# Fitting a minibinder to a cupin surface

The surface we are looking at belongs to a cupin domain protein from Bacillota. It is a stretch of beta sheet rich in hydrophobic side chains, bordered by a loop that offers backbone and polar groups for hydrogen bonding. A three-helix minibinder of 65 residues lies across it.

Here is the target: MNVKIQDLKDVTINGVKTLCTKSLGSYKETFFEWTAFPMAVDFKSTRIACGLLEGWHHTPTFNEIEYHEDAELFYFLEGPALMLFVDIKAGKAVMESAQIVRIPAGTELSIDPGKGHFVAVAEGDTMKALVVAPVQDSPRITLDETVCGE

And here is the starting binder: QITEDDFGGDEPDVRSALRSMMQIVADQNSPRARQAAAAILSSLAQSGNPRISRTARELLRELRR

Modelled complex:
Amino acid sequence: MNVKIQDLKDVTINGVKTLCTKSLGSYKETFFEWTAFPMAVDFKSTRIACGLLEGWHHTPTFNEIEYHEDAELFYFLEGPALMLFVDIKAGKAVMESAQIVRIPAGTELSIDPGKGHFVAVAEGDTMKALVVAPVQDSPRITLDETVCGE
Amino acid sequence: QITEDDFGGDEPDVRSALRSMMQIVADQNSPRARQAAAAILSSLAQSGNPRISRTARELLRELRR
């Protein structure tokens, strides 16, 4: 199954919030400056931790997805990254919903509970992302067929 | 992608986790480091969970000093 790689700026991803922090405007006055960060993230659990995801170039080919009961928050320090997203319904991947998205550096991204996704790969030589999430199980679903980005 | 194996069994708290995030970001020596920390803390400061939002706001104020 082949899917077109989509640029983040051109798409909406069901169950995923994104913010390009480079394009945030500010309101400036003589004695203050205000910049809104319009992306709120809730975690159900307070048992949260962080990590650093470092990835190298790999073909955007995926045969499984994972999901979890709480949100997961990313900030992409280096990119572009290529990431798979798939809706899950009744414990099964909705294959026609599969998206492979190109995520540039400077992107904040939050994955809602229950949204199918997998580890991002680097389009270029490397990618790097901060990850903040509750400590939680990440069960996996084998896809009905391999999804390849083109 | 954060699992029990990543912590060796120790129980993290919100403040400790977010300070670790700030340290990891600082160690990257990246031009995006301060913006990354600010974005994450700002998003969590808007959480409906006061244990998360209160800590995130405190650390965001420290970051901006």

Every structure and binding outcome here comes from computation rather than experiment.

Binder helix 1 runs over target Ile48, Cys50 and Leu52. Helix 2 covers target Leu73 and Tyr75 and meets the loop beginning at Phe37, while helix 3 reaches target Phe43 and Thr46. Each mutant makes replacements in the running best, which at first is the starting binder.

## The face of the sheet

We begin with Ile24 to Met and Ile40 to Gln. This mutant's predicted binding underperforms the running best. Met24 keeps target Leu52 but trades Leu130 for Cys50 and Gly51. Ile40 rests on target Leu73, Tyr75, Leu130 and Val132; Gln40 loses Val132, though its backbone bonds to target Glu108. Burying a polar amide among those hydrophobic groups is a plausible cost, but either replacement could be responsible. We keep neither.

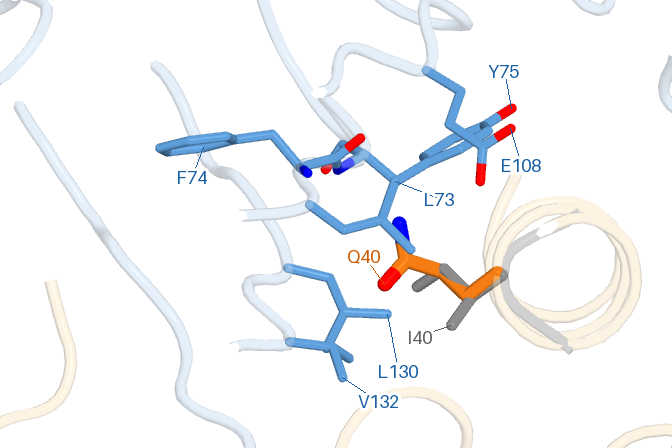
Ile40 to Gln, with the old side chain gray, the new one orange, and target residues including Leu73, Tyr75, Leu130 and Val132 blue. Here and below, any dashes link polar atoms that lie close in one sampled model; some don't hold up in repeat predictions, and the text doesn't count them.

Now take Asp13 to Gly and Ala36 to Gly. Affinity is estimated to be higher than that of the running best. Asp13, in helix 1, has no stable partner, and Gly13 only grazes target Thr46 and Ile48. In helix 2, Ala36 sits against target Tyr75, whereas Gly36 just brushes it and Leu130. Trimming side chains may let the helices settle differently, though the contacts give no clear explanation. Both glycines go forward.

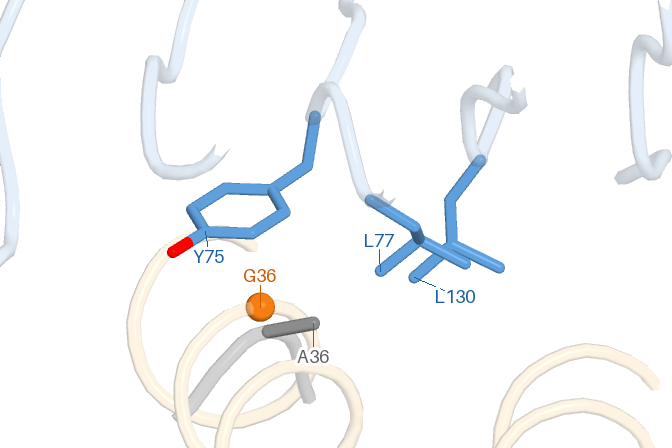
Ala36 to Gly beside target Tyr75, Leu77 and Leu130.

## Helix 2 and the bordering loop

Introduced into the binder, Gly13 to Phe and Gln35 to Thr give a predicted affinity that is conserved. Phe13 leans on target Arg47, and binder Asp10 gains a hydrogen bond to target Thr46. Thr35, like the glutamine before it, only skims target Thr21 and Tyr75. The added contacts bring no evident net benefit, so the running best stands.

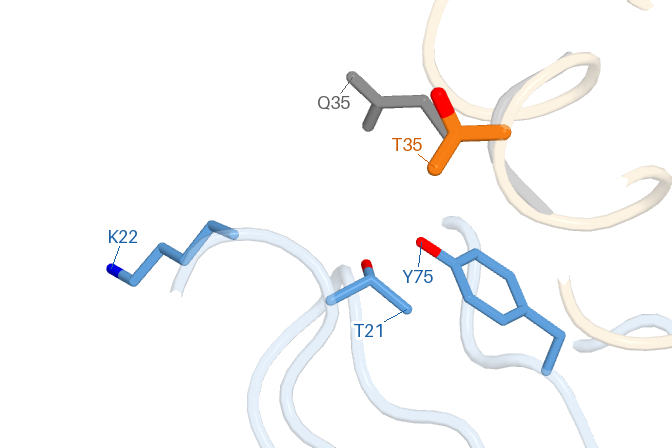
Gln35 to Thr near target Thr21, Lys22 and Tyr75.

With Phe7 to Glu and Gln46 to Asp, modelled binding parallels the running best. Position 7, in the binder's opening loop, has no lasting contact either way. The shorter Asp46 stays against target Ala40 but loses glutamine's hydrogen bond to the backbone of target Phe37, which suggests that bond is dispensable. Neither replacement is kept.

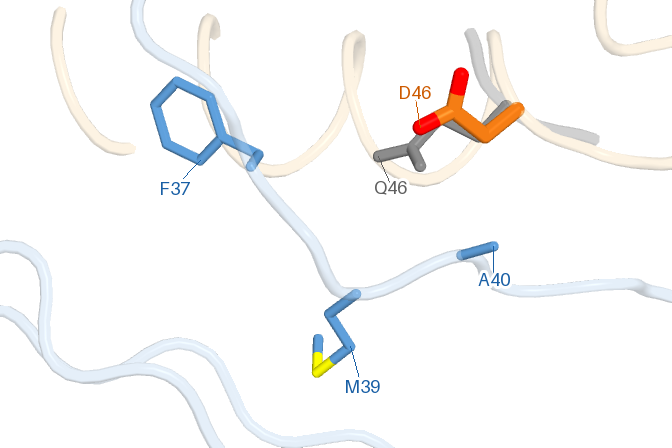
Gln46 to Asp beside target Phe37, Met39 and Ala40.

For Ala33 to Gly and Ser47 to Lys, affinity is estimated to be close to that of the running best. Position 33 remains at the fringe of target Leu77. Lys47, just beyond helix 2, gives up serine's hydrogen bond to target Asp42 and forms no salt bridge in return. A new bond from binder Gln35 to target Thr21 may compensate. We set this mutant aside.

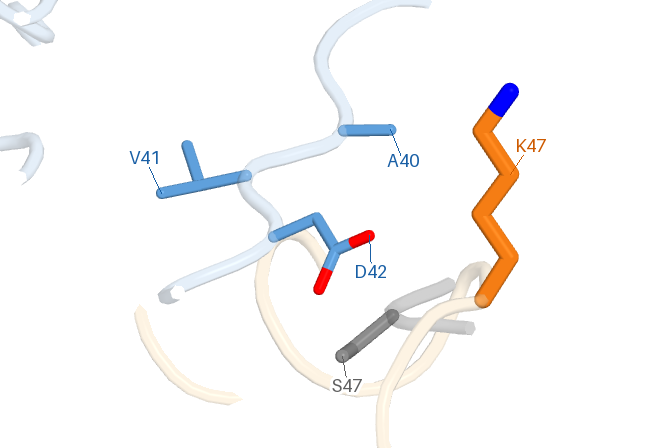
Ser47 to Lys near target Ala40, Val41 and Asp42.

Introducing Val14 to Phe and Leu44 to Phe gives a predicted affinity that is severely compromised. Phe14 keeps target Thr46 and adds Ile48. Phe44 keeps target Phe43 and Leu73 but exchanges Val41 for Val132. Those contacts hardly explain so large a drop; perhaps one or both rings are too bulky for the helices to seat properly. Valine and leucine stay.

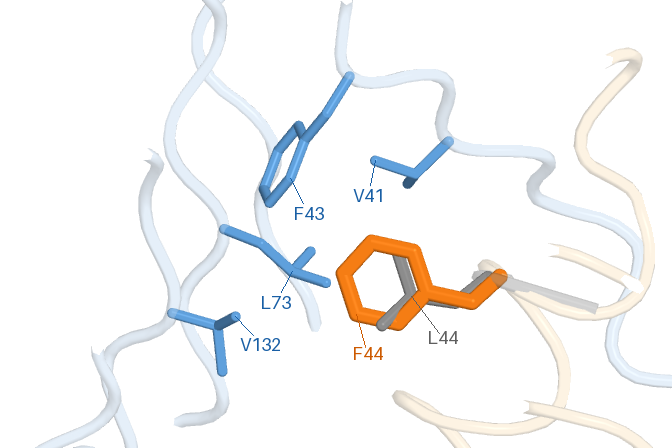
Leu44 to Phe among target Val41, Phe43, Leu73 and Val132.

## The rim around target Leu77

Next come Asp5 to Glu and Gln28 to Leu. Predicted binding is on a par with the running best. Neither acid at position 5 engages the target. In helix 1, Leu28 swaps glutamine's hydrogen bond to target Lys128 for hydrophobic contact with Leu52, apparently an even trade. Nothing is carried forward.

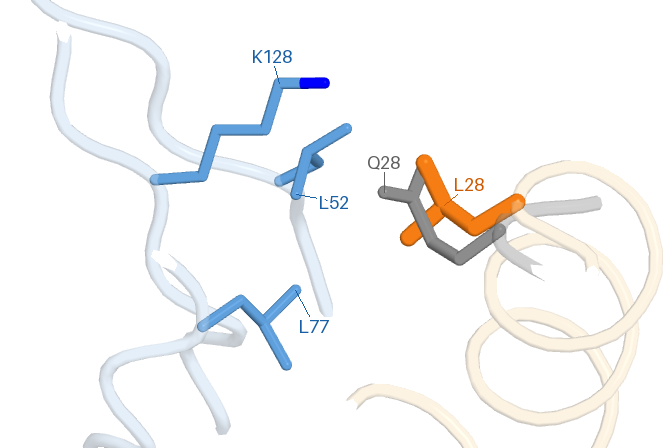
Gln28 to Leu beside target Leu52, Leu77 and Lys128.

The mutant with Ile2 to Leu and Arg32 to Glu has an estimated affinity near that of the running best. Leu2 lets go of target Ala49 and Val135. Arg32, in helix 2, lies against target Leu77 and Ala105 and bonds to the Leu77 backbone, whereas Glu32 only brushes target Tyr75 and Leu77. Even a charge reversal is tolerated, so these outer contacts seem to matter little. The running best is unchanged.

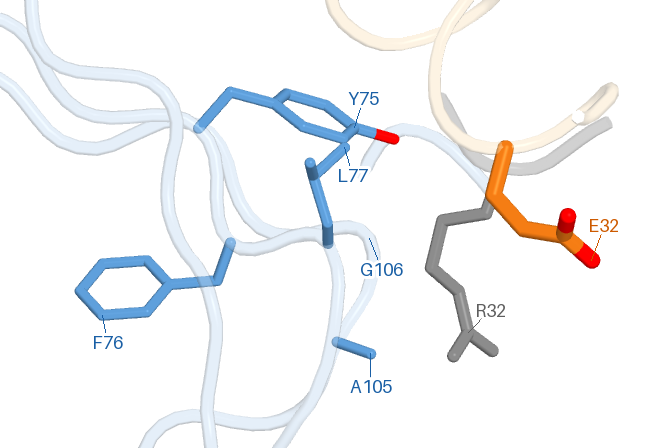
Arg32 to Glu near target Tyr75, Leu77 and Ala105.

## The central patch and its borders

Together, Met21 to Leu and Ser42 to Thr leave the computed affinity about where it is. Met21, in helix 1, touches target Cys50, and Leu21 extends that to Leu130 and Val132. Thr42 sits on target Phe37 just as serine does. Meanwhile, binder Ala17, Ile24 and Ile52 each lose a contact, which may cancel any gain. We do not adopt the pair.

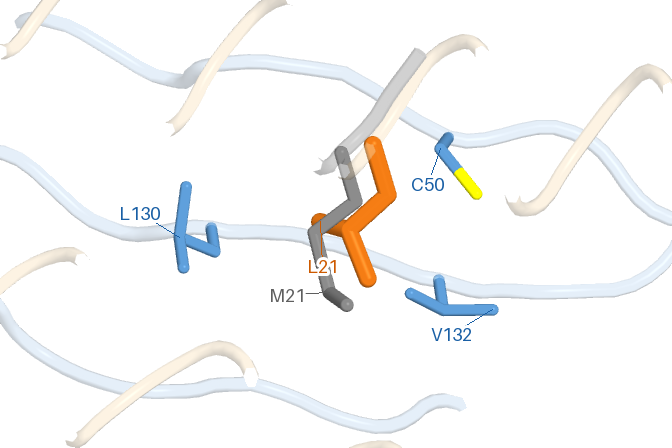
Met21 to Leu with target Cys50, Leu130 and Val132.

With Gln28 to Trp and Ser43 to Val, predicted binding falls short of the running best. Trp28 spreads over target Leu52, Leu77 and Lys128 but loses the hydrogen bond to that lysine. Ser43, in helix 2, bonds to target Glu108 and the backbones of Met39 and Val41; Val43 fills the site without those bonds. Covering polar groups while leaving them unpaired probably costs more than the packing returns. Both replacements are dropped.

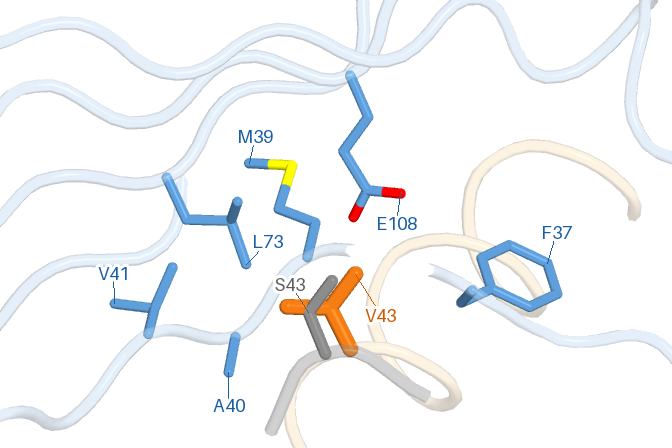
Ser43 to Val among target Met39, Ala40, Val41, Leu73 and Glu108.

What about Val14 to Ile and Ala39 to Leu? Affinity is estimated to be far lower than that of the running best. Despite its extra carbon, Ile14 has a looser hold on target Thr46. Leu39 keeps alanine's contact with target Tyr75 and reaches Thr21, and its bulk may wedge helix 2 away. But both mutants that enlarge position 14 fare very poorly, so we cannot single out Leu39. We keep neither replacement.

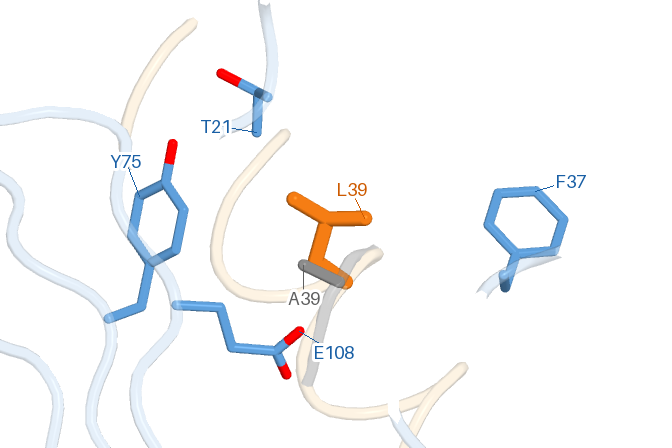
Ala39 to Leu beside target Thr21, Phe37, Tyr75 and Glu108.

Introduced into the binder, Met21 to Leu and Ile52 to Met give a predicted affinity that is improved. Leu21 again adds target Leu130 and Val132 to Cys50. In helix 3, Met52 gives up target Phe43 but holds Thr46 and Ile48. Recall that when Leu21 comes with Thr42, binder position 52 loses target Ile48. The flexible methionine may accommodate Leu21 better, although neither is tested alone. This mutant becomes the running best.

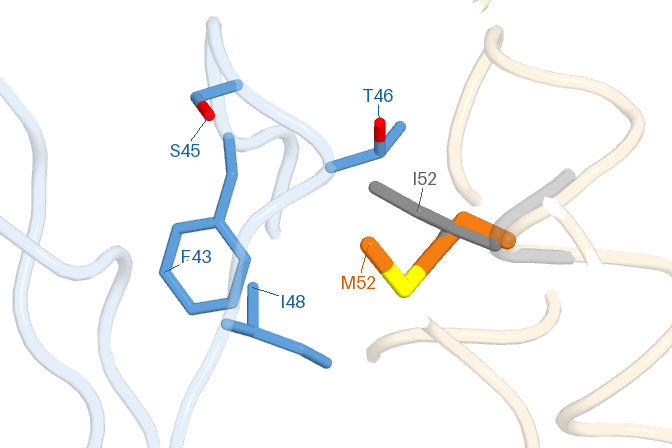
Ile52 to Met near target Phe43, Ser45, Thr46 and Ile48.

## The binder's tail and the polar contacts

With Ile2 to Leu and Pro12 to Ile, modelled binding matches the new running best. Neither position, in the tail or early in helix 1, holds on to the target before or after, which probably explains the indifference. Binder Gln28 slips off target Leu52 at no apparent cost. We leave both replacements behind.

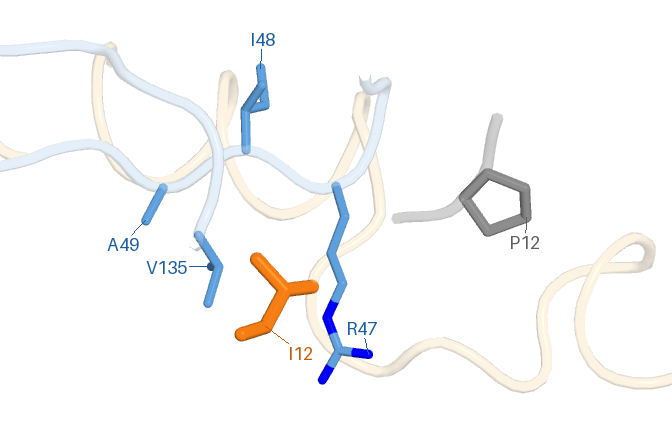
Pro12 to Ile, with the old binder laid onto the new pose, near target Arg47, Ile48, Ala49 and Val135.

For Thr3 to Arg and Ser43 to Thr, estimated affinity is close to that of the running best. Position 3 finds no steady partner either way. Thr43 loses serine's bonds to the target backbone but nestles against the loop and, unlike valine, still bonds to target Glu108. That hints that the hydroxyl is what counts. The running best stands.

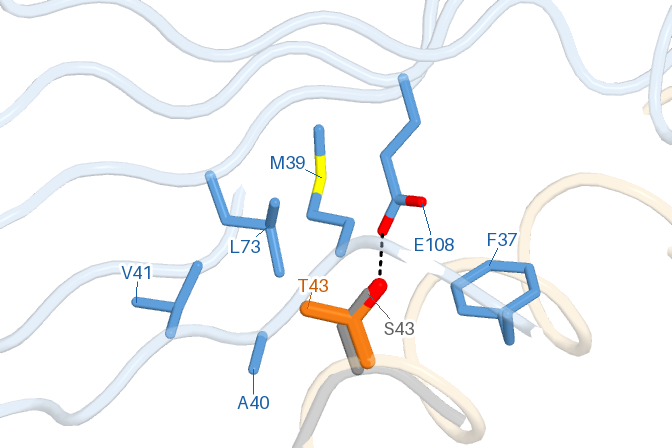
Ser43 to Thr among target Met39, Ala40, Val41 and Glu108.

Pairing Ile2 to Leu with Ser43 to Thr gives a predicted affinity that is conserved. Position 2 remains disengaged, and Thr43 again trades backbone bonds for packing while keeping target Glu108. Threonine thus looks acceptable alongside two different tail replacements, but we stay with the running best.

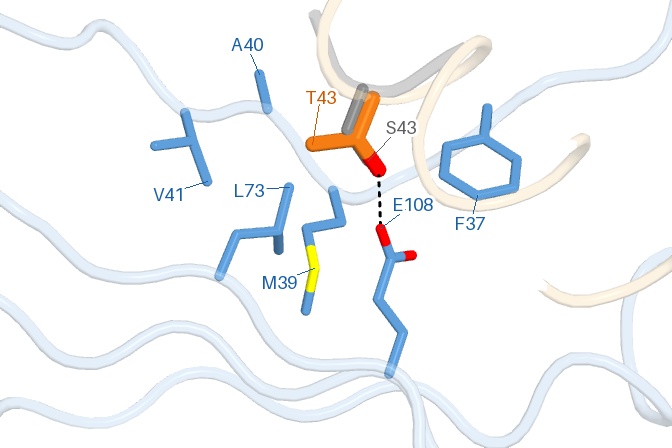
Ser43 to Thr with target Phe37, Met39, Val41, Leu73 and Glu108.

With Ile2 to Leu and Gln28 to Leu, computed binding parallels the running best. Leu2 again finds no partner. Leu28 retains contact with target Leu52 and loses the hydrogen bond to Lys128, so that bond again looks optional. This points toward Val43 as the trouble in the mutant that also carries Trp28, though tryptophan's bulk remains a suspect. Neither replacement is kept.

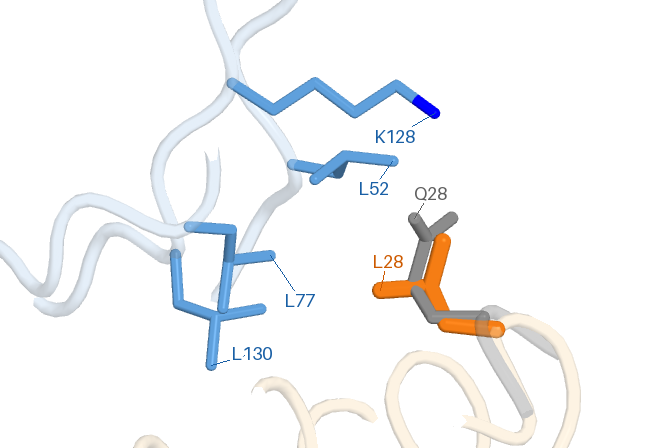
Gln28 to Leu near target Leu52, Leu77, Lys128 and Leu130.

## The whole interface

The best design overall carries Asp13 to Gly, Met21 to Leu, Ala36 to Gly and Ile52 to Met. It is predicted to bind better than the starting binder, and its interface is modelled with confidence.

Here is its sequence: QITEDDFGGDEPGVRSALRSLMQIVADQNSPRARQGAAAILSSLAQSGNPRMSRTARELLRELRR

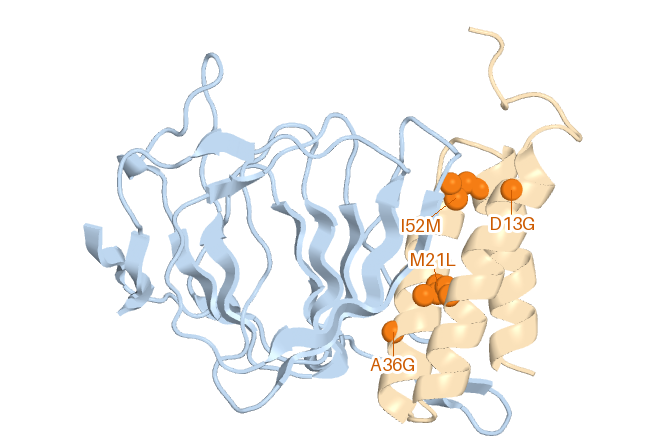
The final complex, with the target pale blue, the binder pale orange, and side chains that differ from the start as orange spheres.

So what does this target want? Over the sheet, the predictions favor medium-sized hydrophobic side chains: binder Leu21 and Ile40 on target Leu130 and Val132, binder Leu44 on target Phe43 and Leu73, and binder Met52 on target Ile48. Around these, they favor small binder residues, namely Gly13, Val14, Gly36 and Ala39. At binder position 43 they favor a hydroxyl, from serine or threonine, that can reach target Glu108. The binder's tail and its positions 32, 46 and 47 appear more forgiving, and position 28 accepts glutamine or leucine.

Because replacements come in pairs, each preference is an inference. With that caution, the predictions argue against extra bulk at binder positions 14, 39 and 44, a polar side chain at 40, and a purely hydrophobic one at 43.